# Fitting a minibinder to the helix and strand surface of an alpha/beta hydrolase

The surface covered by this binder is formed mainly by a helix, a neighbouring strand and the loops around them. It belongs to an alpha/beta fold hydrolase from a Saprospiraceae bacterium, and the sequence used may represent a single domain of that protein.

Target sequence: MVTAQEYRFVEIQDGQLGFRTYGSGDPLLIINGSPGNGSDDNIFLAKKLSKHFQTIIFDYRGTGASYINKIDSNSITFEKMVTDIEKVRIGLGVKKWNVLGHGFGGLIATQYASKYPENIKRFTINRLKLKLIKIYN

The binder is a helical miniprotein of 90 residues.

Starting sequence: MIKMKDVKTAKDLVKVFEKILKKKGGPKKAALVLFAGAAMAGEDIDIDDIRSVVKGDKKAIEVKKKYSKLIVEEAKKGNIDLEDLDQFIK

Every structure and outcome described here is computed by structure prediction, and none comes from a binding experiment.

At the start, binder helix 2 lies against target T110, Q111, S114 and K115. Helix 3 and the loop before it cover target A113, S114, I120, F123, I125 and R127, while binder F88 in helix 5 meets target F78, L107 and Q111. Each design makes one change to the best design so far and is compared with it. All changes are in the binder.

## Around target S114

The first design, V54Y in helix 3, ranks far worse. Valine rests against target S114, whereas the tyrosine variant has no reliably predicted binding arrangement. A large aromatic ring probably cannot fit where the compact valine meets the target helix.

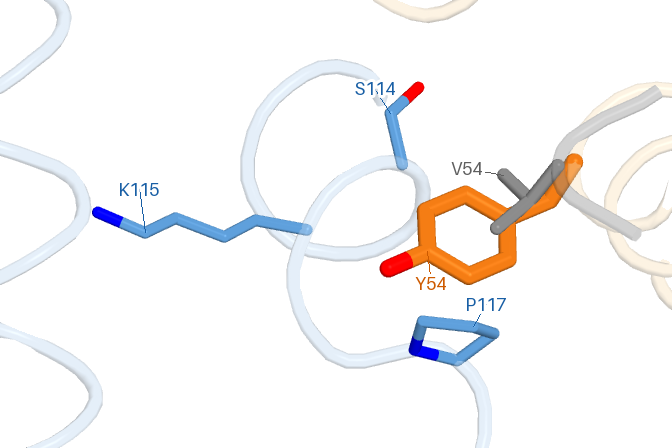
V54Y beside target S114, K115 and P117, with the old side chain in gray, the new one in orange and target residues in blue. Throughout, dashed lines are the polar contacts of just the one model drawn; a bond that most other predictions lack is treated as absent in the text.

L32V, in helix 2, leaves the ranking essentially unchanged. Leucine lies against target Q111 and S114, and its backbone forms a hydrogen bond to Q111. The shorter valine preserves that bond but gives up the packing, and binder F35 loses contact with target T110. These losses cost surprisingly little, suggesting that leucine's packing is dispensable. With no gain, the change is set aside.

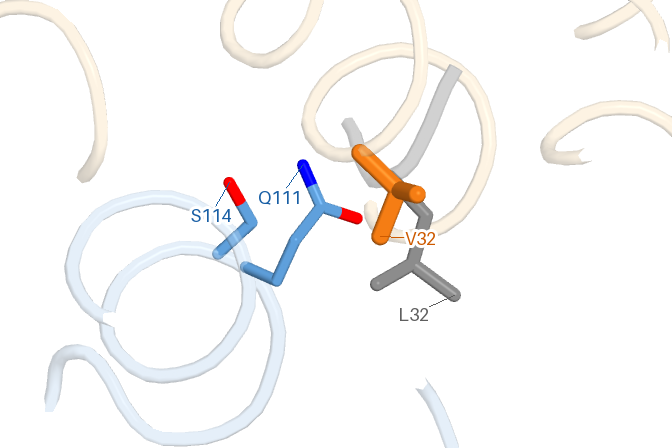
L32V with target Q111 and S114.

With A31T at the adjacent position, the design is expected to be a much weaker binder. Alanine only grazes target S114, and with threonine the model cannot place the binder with confidence. Light contact need not mean spare room: a branched side chain may crowd the junction, and threonine also suits a helix less well than alanine.

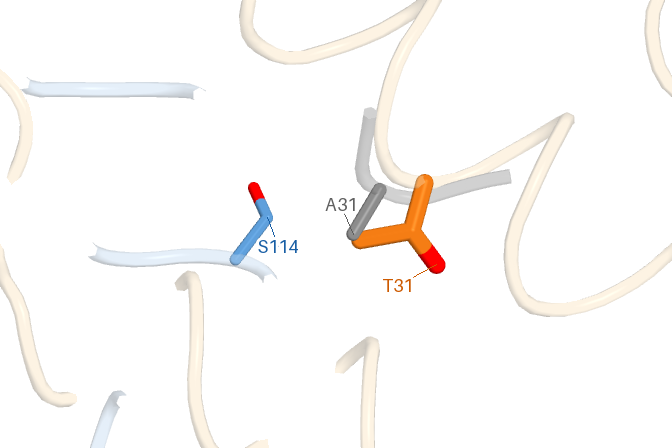
A31T next to target S114.

## The loop after helix 3

K58S ranks better and becomes the best design so far. Neither lysine nor serine makes a persistent contact with the target, so the interface offers no direct explanation. Serine may suit the loop that leads into helix 4, or removing a positive charge may help. The following designs all carry S58.

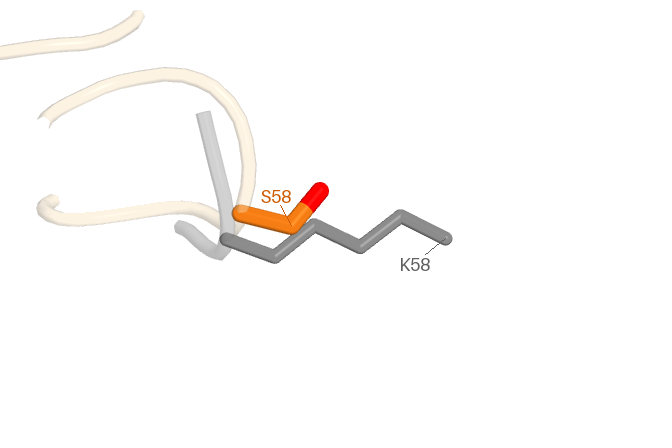
K58S, with no target residue near enough to be shown.

## Helix 2 and its surroundings

A39E, farther along helix 2, ranks far worse. The alanine methyl group sits against target L107, and the glutamate variant yields no dependable model of the complex. Glutamate is both longer and charged, so the likely problem is crowding, the cost of taking a carboxylate out of water beside a leucine, or both.

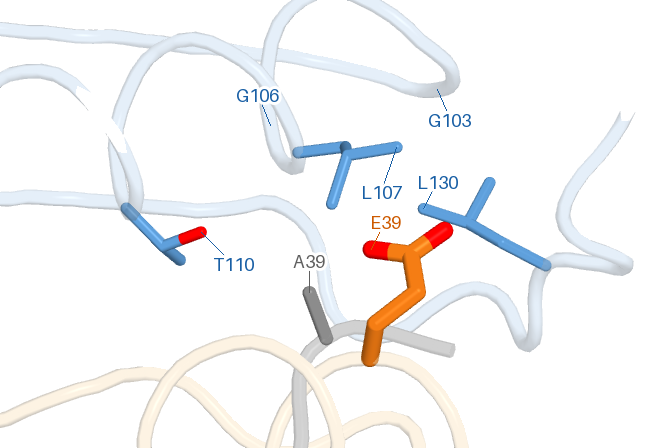
A39E laid onto the earlier design's pose, with target G103, G106, L107, T110 and L130.

L32D is also expected to give a much weaker binder. Aspartate retains the backbone hydrogen bond and the packing with target Q111, but no longer reaches S114. Elsewhere, binder K28 loses its hydrogen bond to the backbone of target K115, and binder D44 loses both its packing and its salt bridge with target R127. A new hydrogen bond from binder R51 to the backbone of target P117 does not compensate. Since valine also loses S114 without penalty, aspartate's charge or its poor fit to a helix is the more plausible cause.

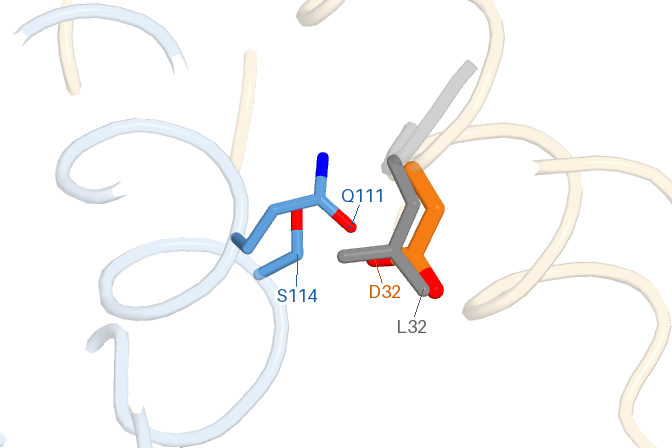
L32D with target Q111 and S114.

Glutamine at the same position, L32Q, ranks better and is carried forward. It too keeps the backbone hydrogen bond and packing with target Q111 while losing S114. Binder D44 stops packing against target R127, although their salt bridge survives. Aspartate and glutamine thus make the same local contacts with opposite outcomes. One reading of all the variants is that this site accepts uncharged side chains, and that a flexible, helix-friendly amide particularly suits the polar surface around Q111.

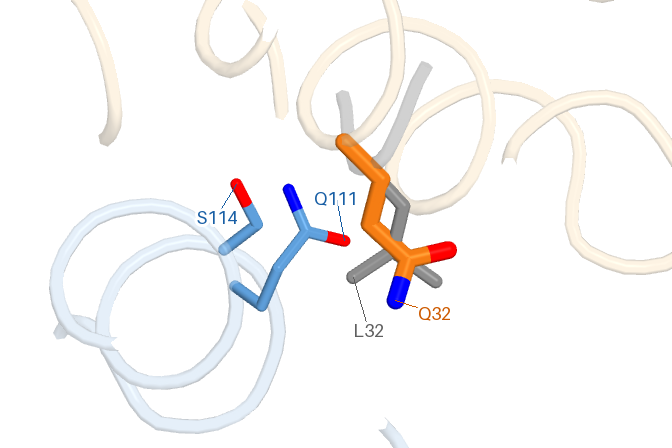
L32Q with target Q111 and S114.

I61P, in nearby helix 4, makes no appreciable difference to the ranking. Neither residue holds a contact with the target. Binder M40, D84 and Q87 all begin to pack against target L132, but these extra contacts bring no predicted advantage, and isoleucine stays. Proline usually disrupts helices and may be tolerated here because it lies near the start of one.

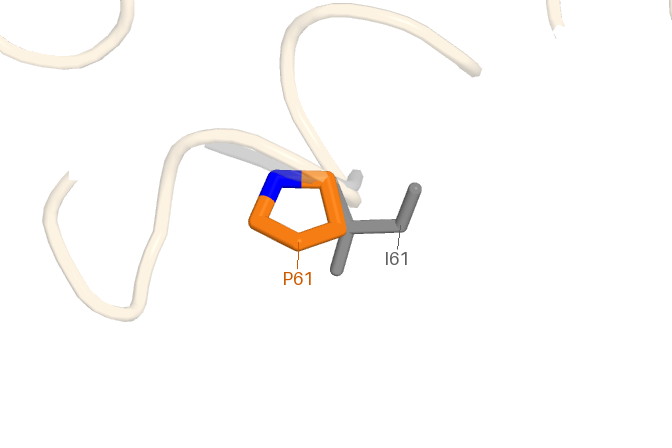
I61P, with no target residue within drawing range.

Back in helix 2, K28M is expected to be a stronger binder, and it joins S58 and Q32 in the best design so far. Lysine donates a hydrogen bond to the backbone of target K115, whereas methionine packs against that residue. An exposed hydrogen bond is often worth little because water can replace it. Methionine may gain by offering nonpolar contact while removing a positive charge from beside the target's own lysine.

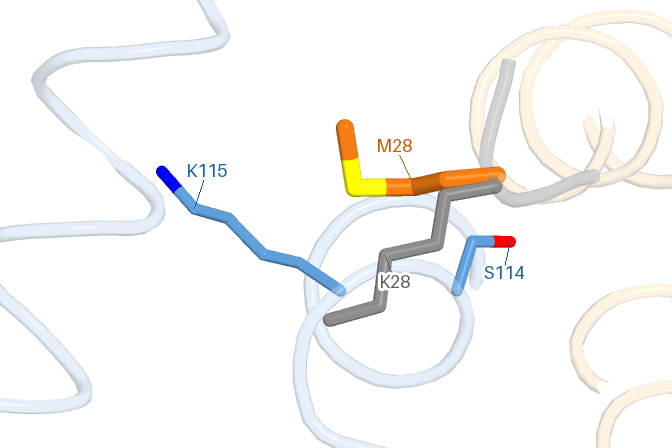
K28M beside target S114 and K115.

F35Y, in the middle of helix 2, ranks far worse. Phenylalanine lies against target T110, and adding just a hydroxyl group leaves the binder's position on the target uncertain. The tip of the ring may be enclosed, with neither space nor a hydrogen-bond partner for an oxygen.

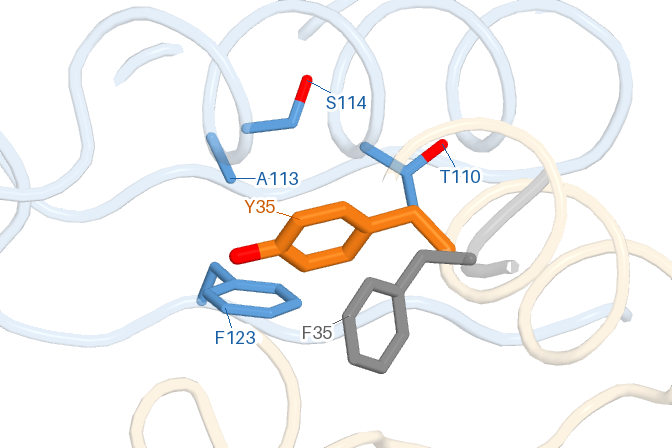
F35Y among target T110, A113, S114 and F123.

The smaller substitution F35L likewise gives a design expected to be a far weaker binder. Leucine remains hydrophobic, yet the phenylalanine contact with target T110 gives way to a complex that cannot be modelled with confidence. Together, the two variants suggest a need for phenylalanine's particular size and flat shape, whether for meeting the target or for supporting the binder's own fold.

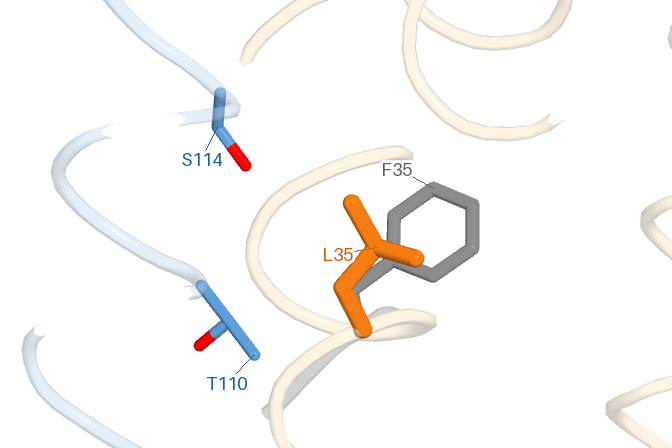
F35L with target T110 and S114.

## Helices 3 and 4

K64V, in helix 4, ranks worse. The position has no lasting contact with the target before or after, so contacts do not explain the decline. Valine's lower tendency to form helices could be responsible.

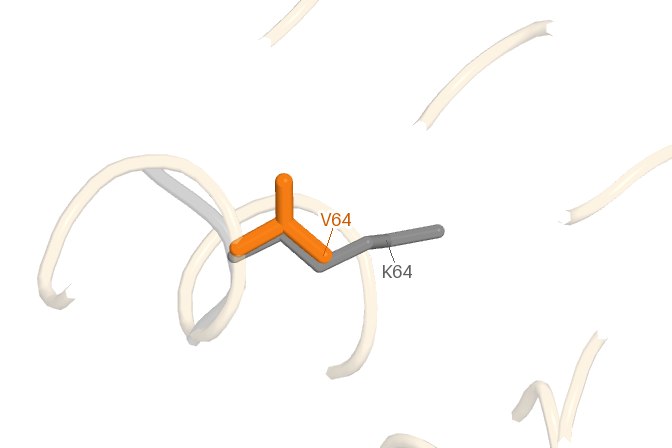
K64V, with no target residue close enough to appear.

A60S, in the same helix, ranks about level with the best design so far and is not kept. Neither side chain engages the target consistently, and a small added hydroxyl appears to be harmless here.

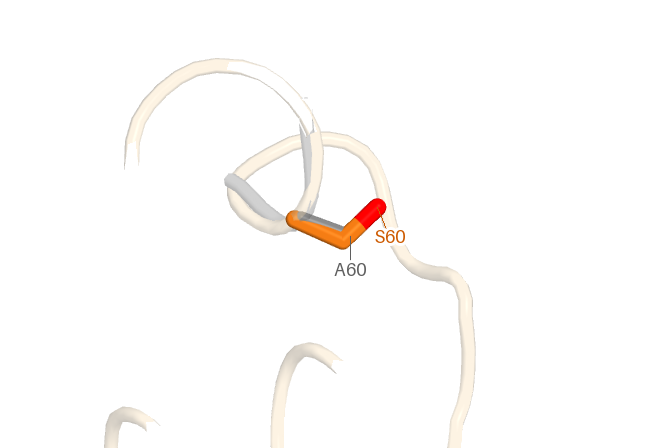
A60S, with no target residue nearby to draw.

At the interface in helix 3, V54L is expected to be a much weaker binder. Valine by now touches both target S114 and P117, and leucine touches the same residues, so the identity of the partners does not account for the drop. Taken with the tyrosine result, it suggests a tight space in which a longer side chain strains the fit.

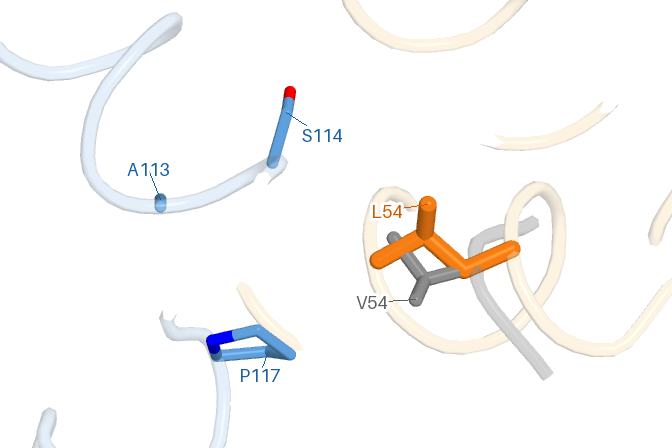
V54L against target A113, S114 and P117.

## Helix 5 and target F78

F88Y, near the end of the binder, leaves the ranking much as it was. Phenylalanine packs against target F78, L107 and Q111, and tyrosine keeps F78 and Q111 while losing L107. Unlike position 35, this site seems able to accommodate a hydroxyl, perhaps because it is more open to water. Phenylalanine is retained.

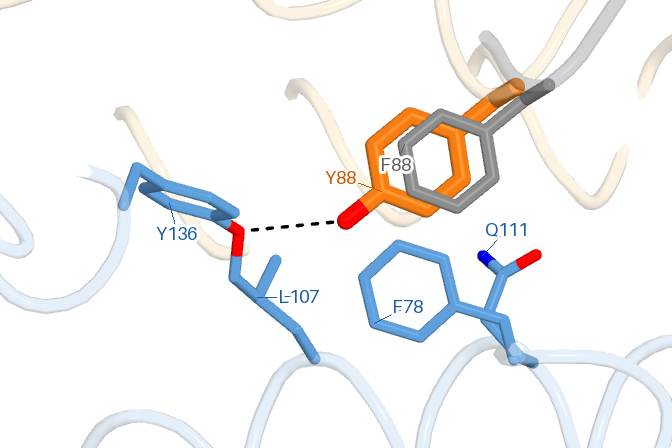
F88Y with target F78, L107, Q111 and Y136.

F88V ranks worse. Valine reaches only target F78, giving up L107 and Q111. Binder Q32 gains contact with target S114, while binder V54 loses P117. Because tyrosine loses L107 at no clear cost, the decline more likely reflects the loss of the broad aromatic surface that spans F78 and Q111.

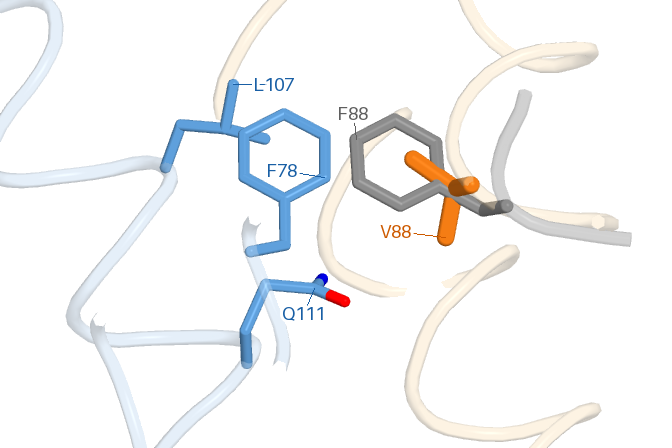
F88V with target F78, L107 and Q111.

## The assembled interface

The best design overall combines K28M, L32Q and K58S. It ranks far better than the starting design, and its interface is predicted with confidence.

Final sequence: MIKMKDVKTAKDLVKVFEKILKKKGGPMKAAQVLFAGAAMAGEDIDIDDIRSVVKGDSKAIEVKKKYSKLIVEEAKKGNIDLEDLDQFIK

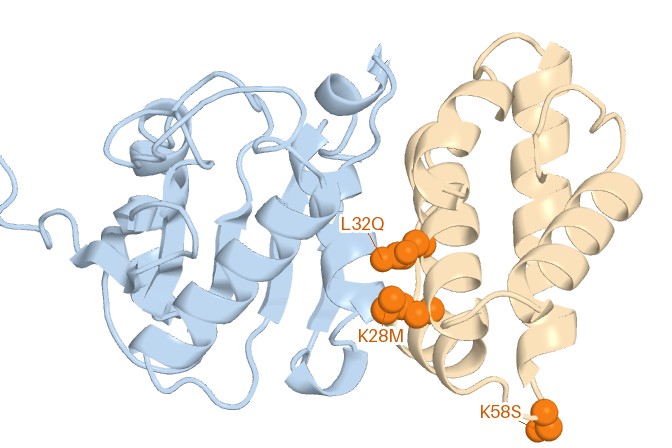
The whole final complex, with the target in pale blue, the binder in pale orange and the side chains that differ from the start as orange spheres.

## What this target wants from a binder

The predictions favor a close fit along the target helix. On the binder, this means phenylalanine at 35 against target T110, compact valine at 54 against S114 and P117, and alanine at 31 and 39. An aromatic ring is preferred at 88, against target F78 and Q111. Uncharged side chains do best among those tried at 28 and 32, with methionine beside target K115 and glutamine beside Q111. Serine at 58 helps for reasons the contacts do not reveal.

The rest of the modelled interface comes from positions that were never varied, so their preferences are untested. Binder I45, I47 and I50 cover the hydrophobic patch of target A113, I120, F123 and I125, and binder R51 forms a hydrogen bond to the backbone of I120. Binder D44 and E74 form salt bridges with target R127 and K129 respectively, and binder N79 also rests against K129.

The predictions argue most strongly against larger side chains at binder positions 31 and 54, acidic ones at 32 and 39, and even conservative replacements for F35. Valine at 64 or 88 is also disfavored.